Interviewer: A loop leucine, met by several binder side chains, marks this site on DivK, the polar-differentiation response regulator from Sphingomonadaceae.

The target is: MLVVEDNELNLKLFCDLLRAHGHEVLPLRDGRDVVAQALEFRPDLVITDIHLPHVSGLDLIISLKRDPRLALVPIMAVTAYAGKGDEDRIRGAGAQAYVSKPISVLRFIEQVNALL

The starting nanobody is: EVQLVESGGGLVEAGGSLRLSCVASGLTSSIRTMAWFRQVPGQEREFVSHISVSDGGTYYADSVKGRFTISRDNAKNAMYLQMNELKPDDTAVYYCAARVLRIRYNGVPTASIFWGQGTQVTVSS

This is the structural model for those sequences.
């Protein structure tokens, strides 16, 4: 699992939940190196916040889908907004699912399992 | 292990149509996603389209949206790419790919990508 989240508490929550379910996790607080890190780590799933401080989460999703070695890796977006326009943009960029904040632990794990 | 065999490539004039097929064999029940990629010699392999096995959801690269249609036949373990309004820029070797979910010895799922040998599509002007 590759997790991109700039909020330290959310990142810890996601990593703890995923590790408790036996997943290996690479946490990133900075989206600027995600493609390079994903190529080395070879994740089964990418979980990314849409609103990152230095890069657009949508552009990050697009970049992951453009790389043929990463294009089939499923992506779950995390967002504070759940408007219809936001969902369409997230899915149009290539994300297979999204989860709105605040995060339900049960819903988070259900979505992870569904995408695997 | 999953094995993928592409067919349906050939020579076609611009504006024409072709239908590519990919047949999967082996441990096909573990396939989660099937996809088409293409490659022009000297360039990196380019994503074309994929289809989810579970819900039939499709995704297309911008360069082929509206012209190409991906579909799947569950009973035959087959995937198809209907290519319409072909352009010379569509000339490439087309590869079938499958994302397969495996369970590691510790019970945790992981994914692998399997590739076909490719089929040539040539679009003449």
């Amino acid at each position: 699992m590759l997790v991109v989240e700039d909020n330290e508490l959310n990142l810890k929550l996601f990593c703890d939940l995923l590790r408790a379910h036996g997943h290996e996790v690479l946490p990133l607080r900075d989206g600027r190196d995600v493609v390079a890190q994903a190529l080395e780590f070879r994740p089964d799933l990418v979980i990314t916040d849409i609103h990152l401080p230095h890069v657009s989460g949508l552009d990050l999703i697009i970049s992951l889908k453009r790389d043929p070695r990463l294009a089939l890796v499923p992506i779950m977006a995390v967002t504070a907004y759940a408007g219809k326009g936001d969902e369409d943009r997230i899915r149009g960029a290539g994300a297979q699912a999204y989860v709105s904040k605040p995060i339900s632990v049960l819903r988070f794990i259900e979505q992870v399992n569904a995408l695997l | 292990e999953v094995q993928l065999v592409e067919s349906g490539g050939g020579l076609v004039e611009a504006g024409g149509s072709l239908r590519l097929s990919c047949v999967a064999s082996g441990l096909t029940s573990s396939i989660r996603t099937m996809a088409w990629f293409r490659q022009v010699p000297g360039q990196e392999r380019e994503f074309v389209s994929h289809i989810s096995v579970s819900d039939g959801g499709t995704y297309y690269a911008d360069s082929v949206k509206g012209r190409f249609t991906i579909s799947r036949d569950n009973a035959k373990n087959a995937m198809y790419l209907q290519m319409n309004e072909l352009k010379p820029d569509d000339t490439a070797v087309y590869y079938c790919a499958a994302r397969v979910l495996r369970i590691r010895y510790n019970g945790v799922p992981t994914a692998s990508i399997f590739w076909g040998q490719g089929t040539q599509v040539t679009v003449s002007s």

How do they meet?

Designer: Every structure and effect here is computed, and none comes from a binding measurement. Numbering runs sequentially along each chain, without an antibody scheme. That leucine is target L72, contacted by binder A35, F37, H50, R99 and I113. The binder's CDR3 loop also reaches target H23, D44 and the terminal L116.

Interviewer: Taking the best design so far as the parent, does R32W+A35W hurt binding?

Designer: Yes, predicted binding is far weaker. In the parent's CDR1, R32 grazes target L116 and A35 rests against target L72. The mutant has no reliable pose. Tryptophan may be too large for the alanine's space, but either substitution could be responsible.

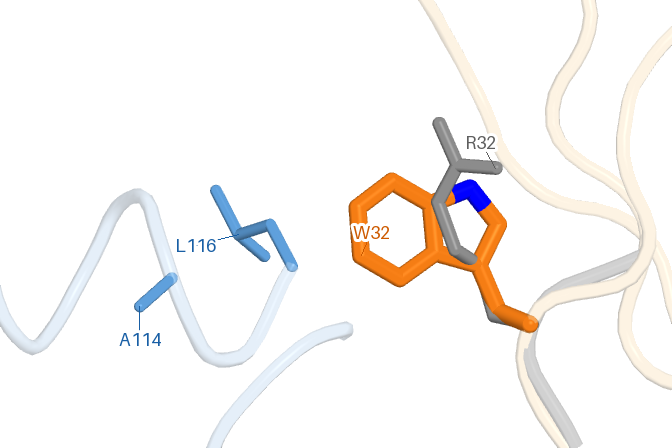
R32W laid onto the parent's pose, with the old side chain gray, the new one orange, and target A114 and L116 blue. The close-ups each come from a single predicted structure, whose polar contacts are dashed; the text goes by what most predictions agree on, which may be fewer bonds.

Interviewer: Is H50N+R99W an improvement or a regression?

Designer: A large predicted regression. Binder H50, in CDR2, touches target L72. R99, in CDR3, hydrogen-bonds to the backbone of target L72 and L115 and lies against L72 and P74. The mutant cannot be placed confidently. Tryptophan probably cannot reproduce arginine's spread of hydrogen-bond donors, though H50N may contribute.

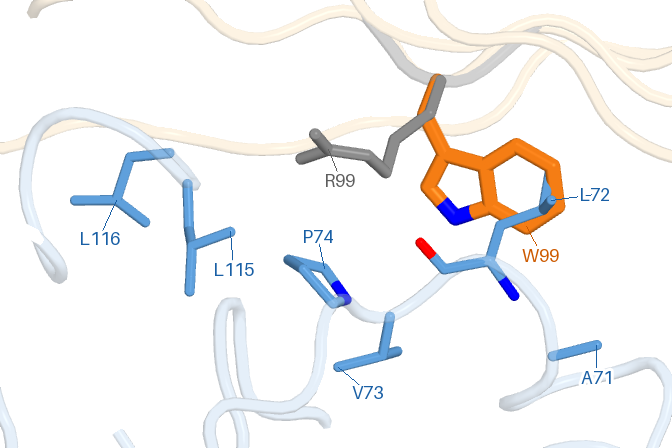
R99W laid onto the parent's pose, near target L72, P74 and L115.

Interviewer: Does A111R+I113N lose or gain affinity?

Designer: It is predicted to lose affinity. In the parent's CDR3, the A111 backbone hydrogen-bonds to target D44, and I113 contacts target L72. No dependable pose emerges, so crowding by arginine and loss of a nonpolar contact are only possibilities.

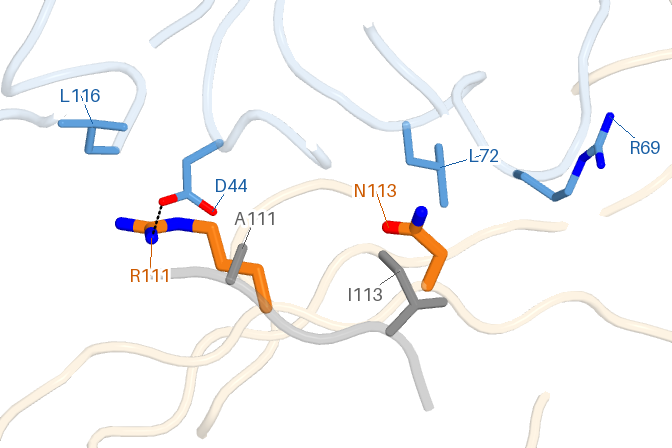
Binder A111R+I113N with target D44, R69, L72 and L116.

Interviewer: Rate Y59W: helps, hurts or neutral?

Designer: Neutral in the model, so the parent stays. Binder Y59, in CDR2, lies against target G94, and the larger ring also reaches A93. Meanwhile, binder R99 trades its bond to the backbone of target L115 for one to that of D44.

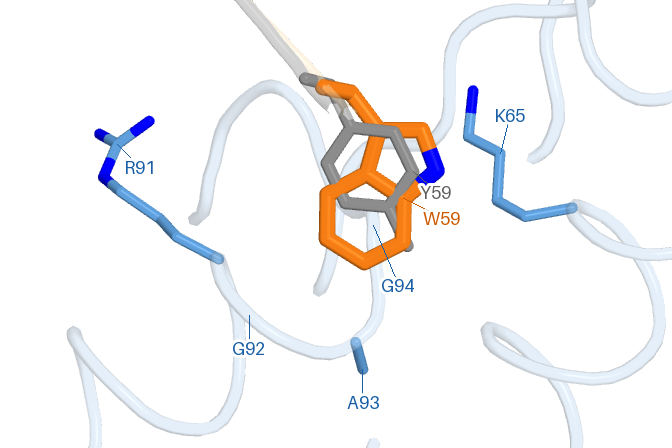
Y59W beside target K65, A93 and G94.

Interviewer: What's the verdict on P109R+A111V?

Designer: Unfavourable, with weaker predicted binding. The parent's P109 sits against target H23, and its A111 backbone bonds to target D44. The mutant's placement is uncertain. Removing proline or adding a branched side chain could reshape this part of CDR3.

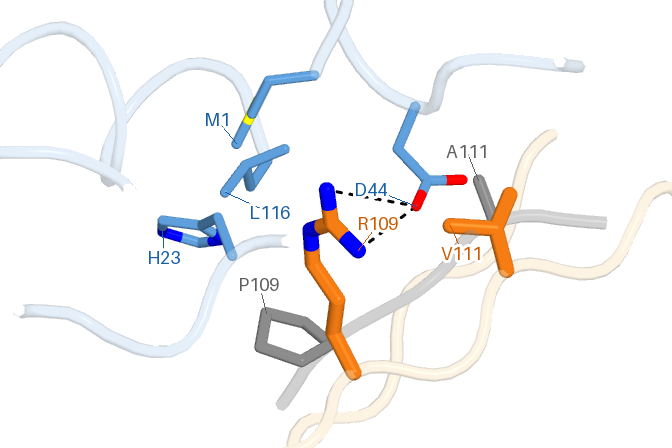
P109R+A111V with target H23, D44 and L116.

Interviewer: Does R99A hurt binding?

Designer: Yes, modelled binding falls sharply, leaving no convincing pose. This mutant isolates the binder's arginine. Alanine has neither its reach nor its side-chain donors, which suggests that bridging the backbone of target L72 and L115 anchors the interface.

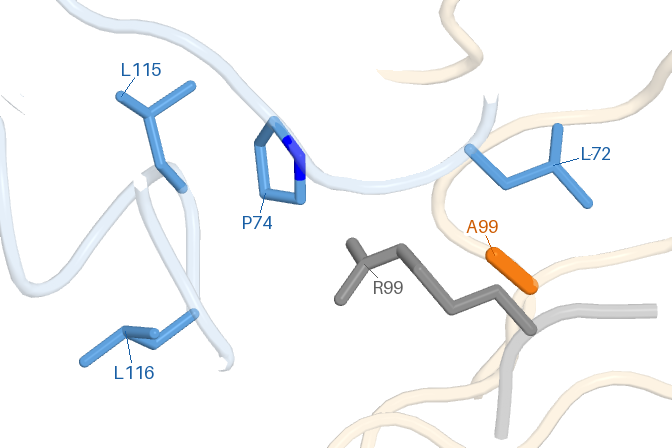
R99A with target L72, P74 and L115.

Interviewer: Is Y105G+A111L an improvement or a regression?

Designer: A predicted regression. In the parent's CDR3, Y105 has no persistent target contact, while the A111 backbone bonds to target D44. The mutant's contacts are unresolved. Leucine may fit poorly beside the aspartate, or glycine may loosen the loop.

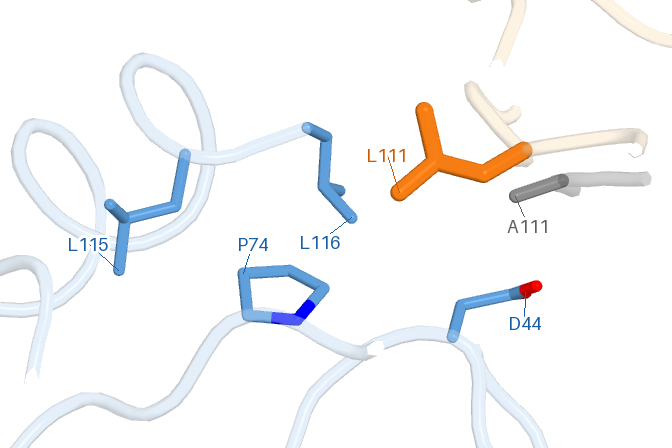
A111L near target D44, P74 and L116.

Interviewer: Does L101F+A111P lose or gain affinity?

Designer: Its expected affinity drops, with no trustworthy pose. Binder L101, in CDR3, originally touches target L116. Proline lacks a backbone NH, so it could break the bond from binder position 111 to target D44, but the bulkier phenylalanine may also matter.

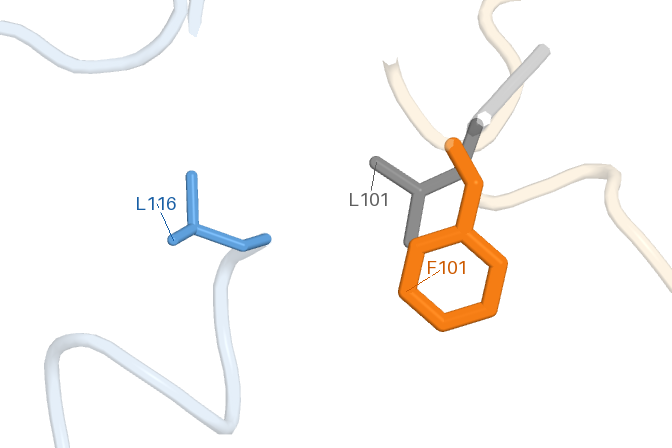
L101F beside target L116.

Interviewer: How does S30R+T110G rate?

Designer: It helps predicted binding and becomes the parent. Binder position 30, in CDR1, has no lasting target contact before or after. T110, in CDR3, hydrogen-bonds to target D44, whereas glycine only brushes it, and binder R104 now forms a salt bridge with D44. Glycine may let the loop bring those charges together, although neither substitution is tested alone.

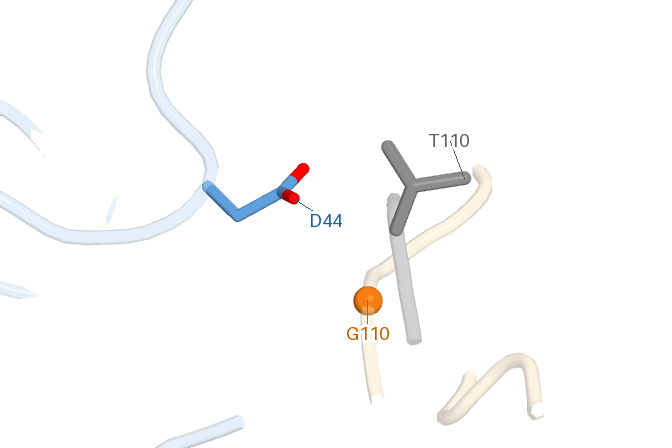
T110G beside target D44.

Interviewer: What's the verdict on A35P+Y59H?

Designer: Strongly unfavourable in the prediction. The parent's A35 meets target L72, and its Y59 covers target K65 and G94. The mutant finds no reliable placement. Proline could distort the binder's strand, and histidine offers a smaller, more polar ring, but their effects cannot be separated.

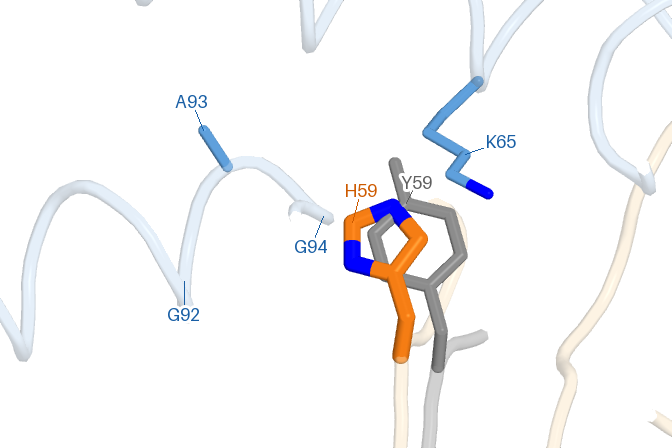
Y59H with target K65, G92, A93 and G94.

Interviewer: Does R99K+V108R hurt binding?

Designer: Yes, computed binding is much weaker, and the pose is uncertain. Binder R99 bridges the target backbone, while V108, in CDR3, rests on target G22 and H23. Lysine keeps the charge but lacks arginine's flat array of donors. Geometry may therefore matter, though V108R could also explain the loss.

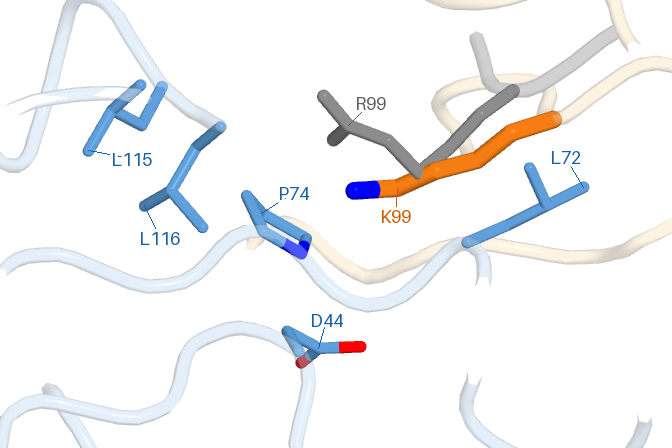
R99K near target D44, L72, P74 and L115.

Interviewer: Is A111T an improvement or a regression?

Designer: A predicted improvement, and it is carried forward. In this parent, A111 only skims target D44. Threonine hydrogen-bonds to D44 through both its backbone and its side chain, and touches target L116. A compact residue with a hydroxyl and a methyl seems suited to this mixed surface. The similarly shaped valine lacks that hydroxyl, but its mutant has another substitution and a different parent, so the comparison is loose.

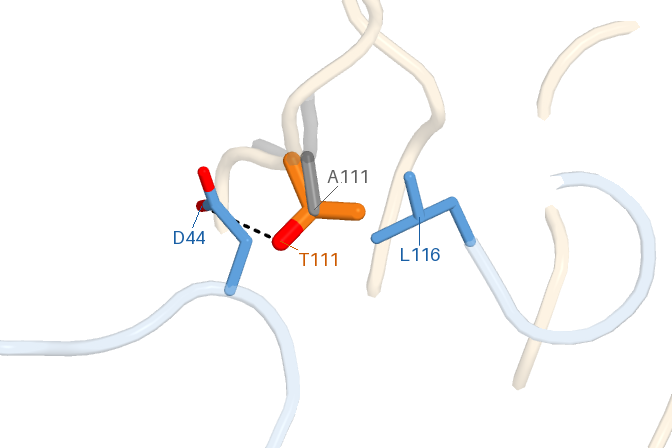
A111T with target D44 and L116.

Interviewer: Does S52E+L101R lose or gain affinity?

Designer: It gains predicted affinity and becomes the parent. Binder S52, in CDR2, has no stable contact, whereas the longer glutamate lies against target Q96 and hydrogen-bonds to it. Binder R101 keeps leucine's contact with target L116 and adds a bond to its backbone. Both may benefit from carrying a polar tip on a longer side chain.

Elsewhere, binder D55 gains a salt bridge with target R91, and framework residues F37 and F47 reach target A71 and K65, respectively. Binder H50 leaves target L72, and T111 loses its side-chain bond to target D44. Neither substitution can take sole credit.

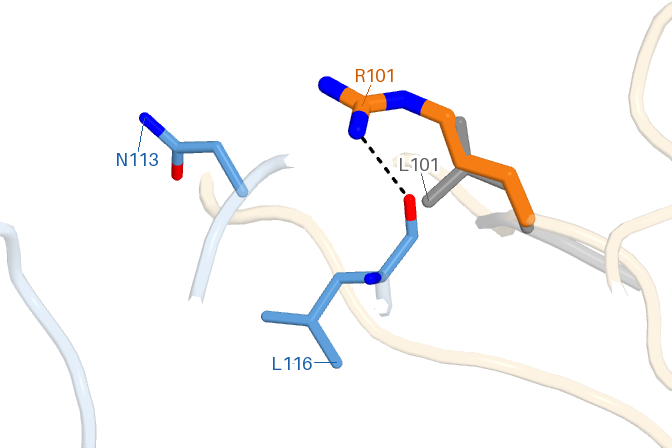
L101R beside target N113 and L116.

Interviewer: Rate R101N+T111N: helps, hurts or neutral?

Designer: It hurts modelled binding. Binder N101 keeps arginine's contacts with target L116. N111 retains the backbone bond to target D44 and adds a bond to that residue's backbone, but loses threonine's packing against L116. Binder H50 regains target L72, while binder F47 and P109 lose target K65 and H23, respectively, and E52 loses its bond to target Q96. These scattered losses may outweigh the gains.

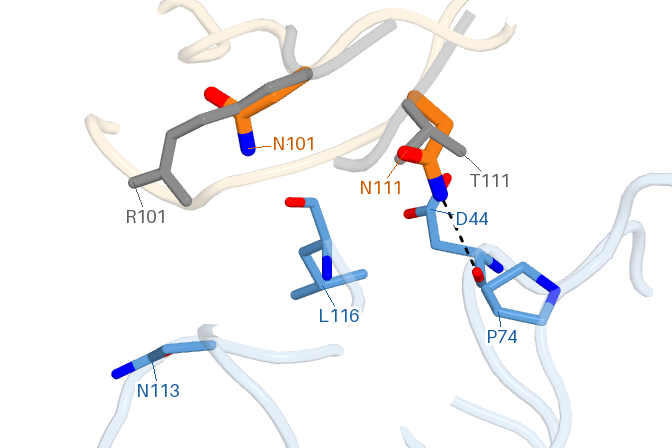
R101N+T111N with target D44, P74, N113 and L116.

Interviewer: What's the verdict on Y59L+I113S?

Designer: Unfavourable, with weaker binding expected. Binder Y59 spans target K65, G92, A93 and G94, but leucine misses A93. Serine hardly reaches target L72, which isoleucine packs against. Binder R32 and A35 also lose their packing against target L116 and L72, respectively. Together, the smaller side chains seem to loosen the fit.

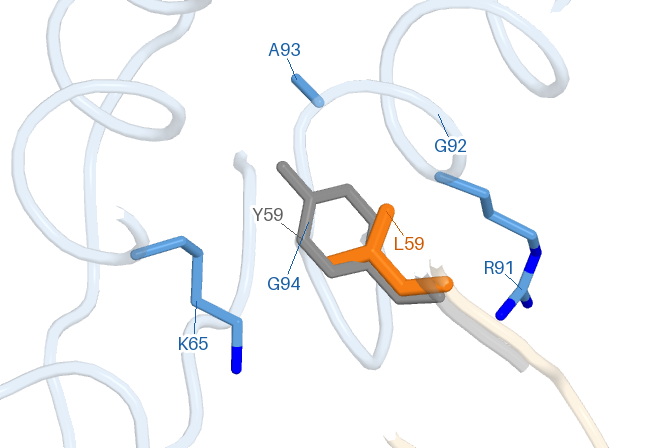
Y59L near target K65, G92, A93 and G94.

Interviewer: Which design is best overall?

Designer: The one carrying S30R+S52E+L101R+T110G+A111T. It is predicted to bind far better than the start, with moderate confidence in its interface.

Its sequence is: EVQLVESGGGLVEAGGSLRLSCVASGLTSRIRTMAWFRQVPGQEREFVSHIEVSDGGTYYADSVKGRFTISRDNAKNAMYLQMNELKPDDTAVYYCAARVRRIRYNGVPGTSIFWGQGTQVTVSS

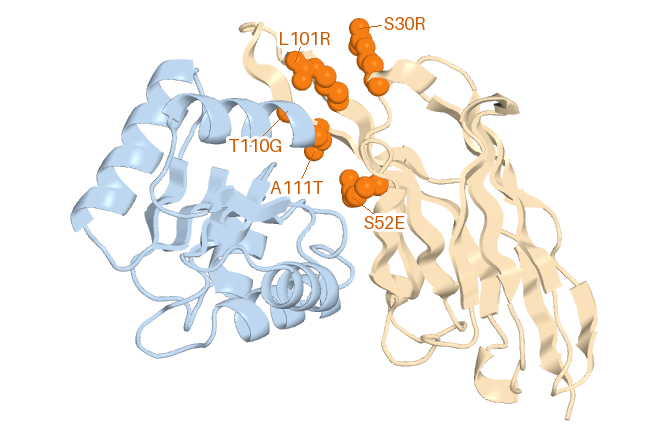
The final complex, with the target pale blue, the binder pale orange, and side chains that differ from the start as orange spheres.

Interviewer: What does this target want from a binder?

Designer: The predictions favour arginine at binder position 99, bonding to the backbone of target L72 and L115, with nonpolar A35, F37 and I113 around L72. An aromatic residue at binder 59 suits the surface near target G94, with tyrosine and tryptophan on par.

Near target D44, they favour threonine at binder 111 and a salt bridge from R104, which appears alongside glycine at 110. Binder E52 and R101 are favoured as a pair, reaching target Q96 and L116.

The clearest thing to avoid is losing binder R99. Paired substitutions also caution, less directly, against tryptophan or proline at binder 35, bulky or purely nonpolar replacements for alanine at 111, and small polar residues at 113.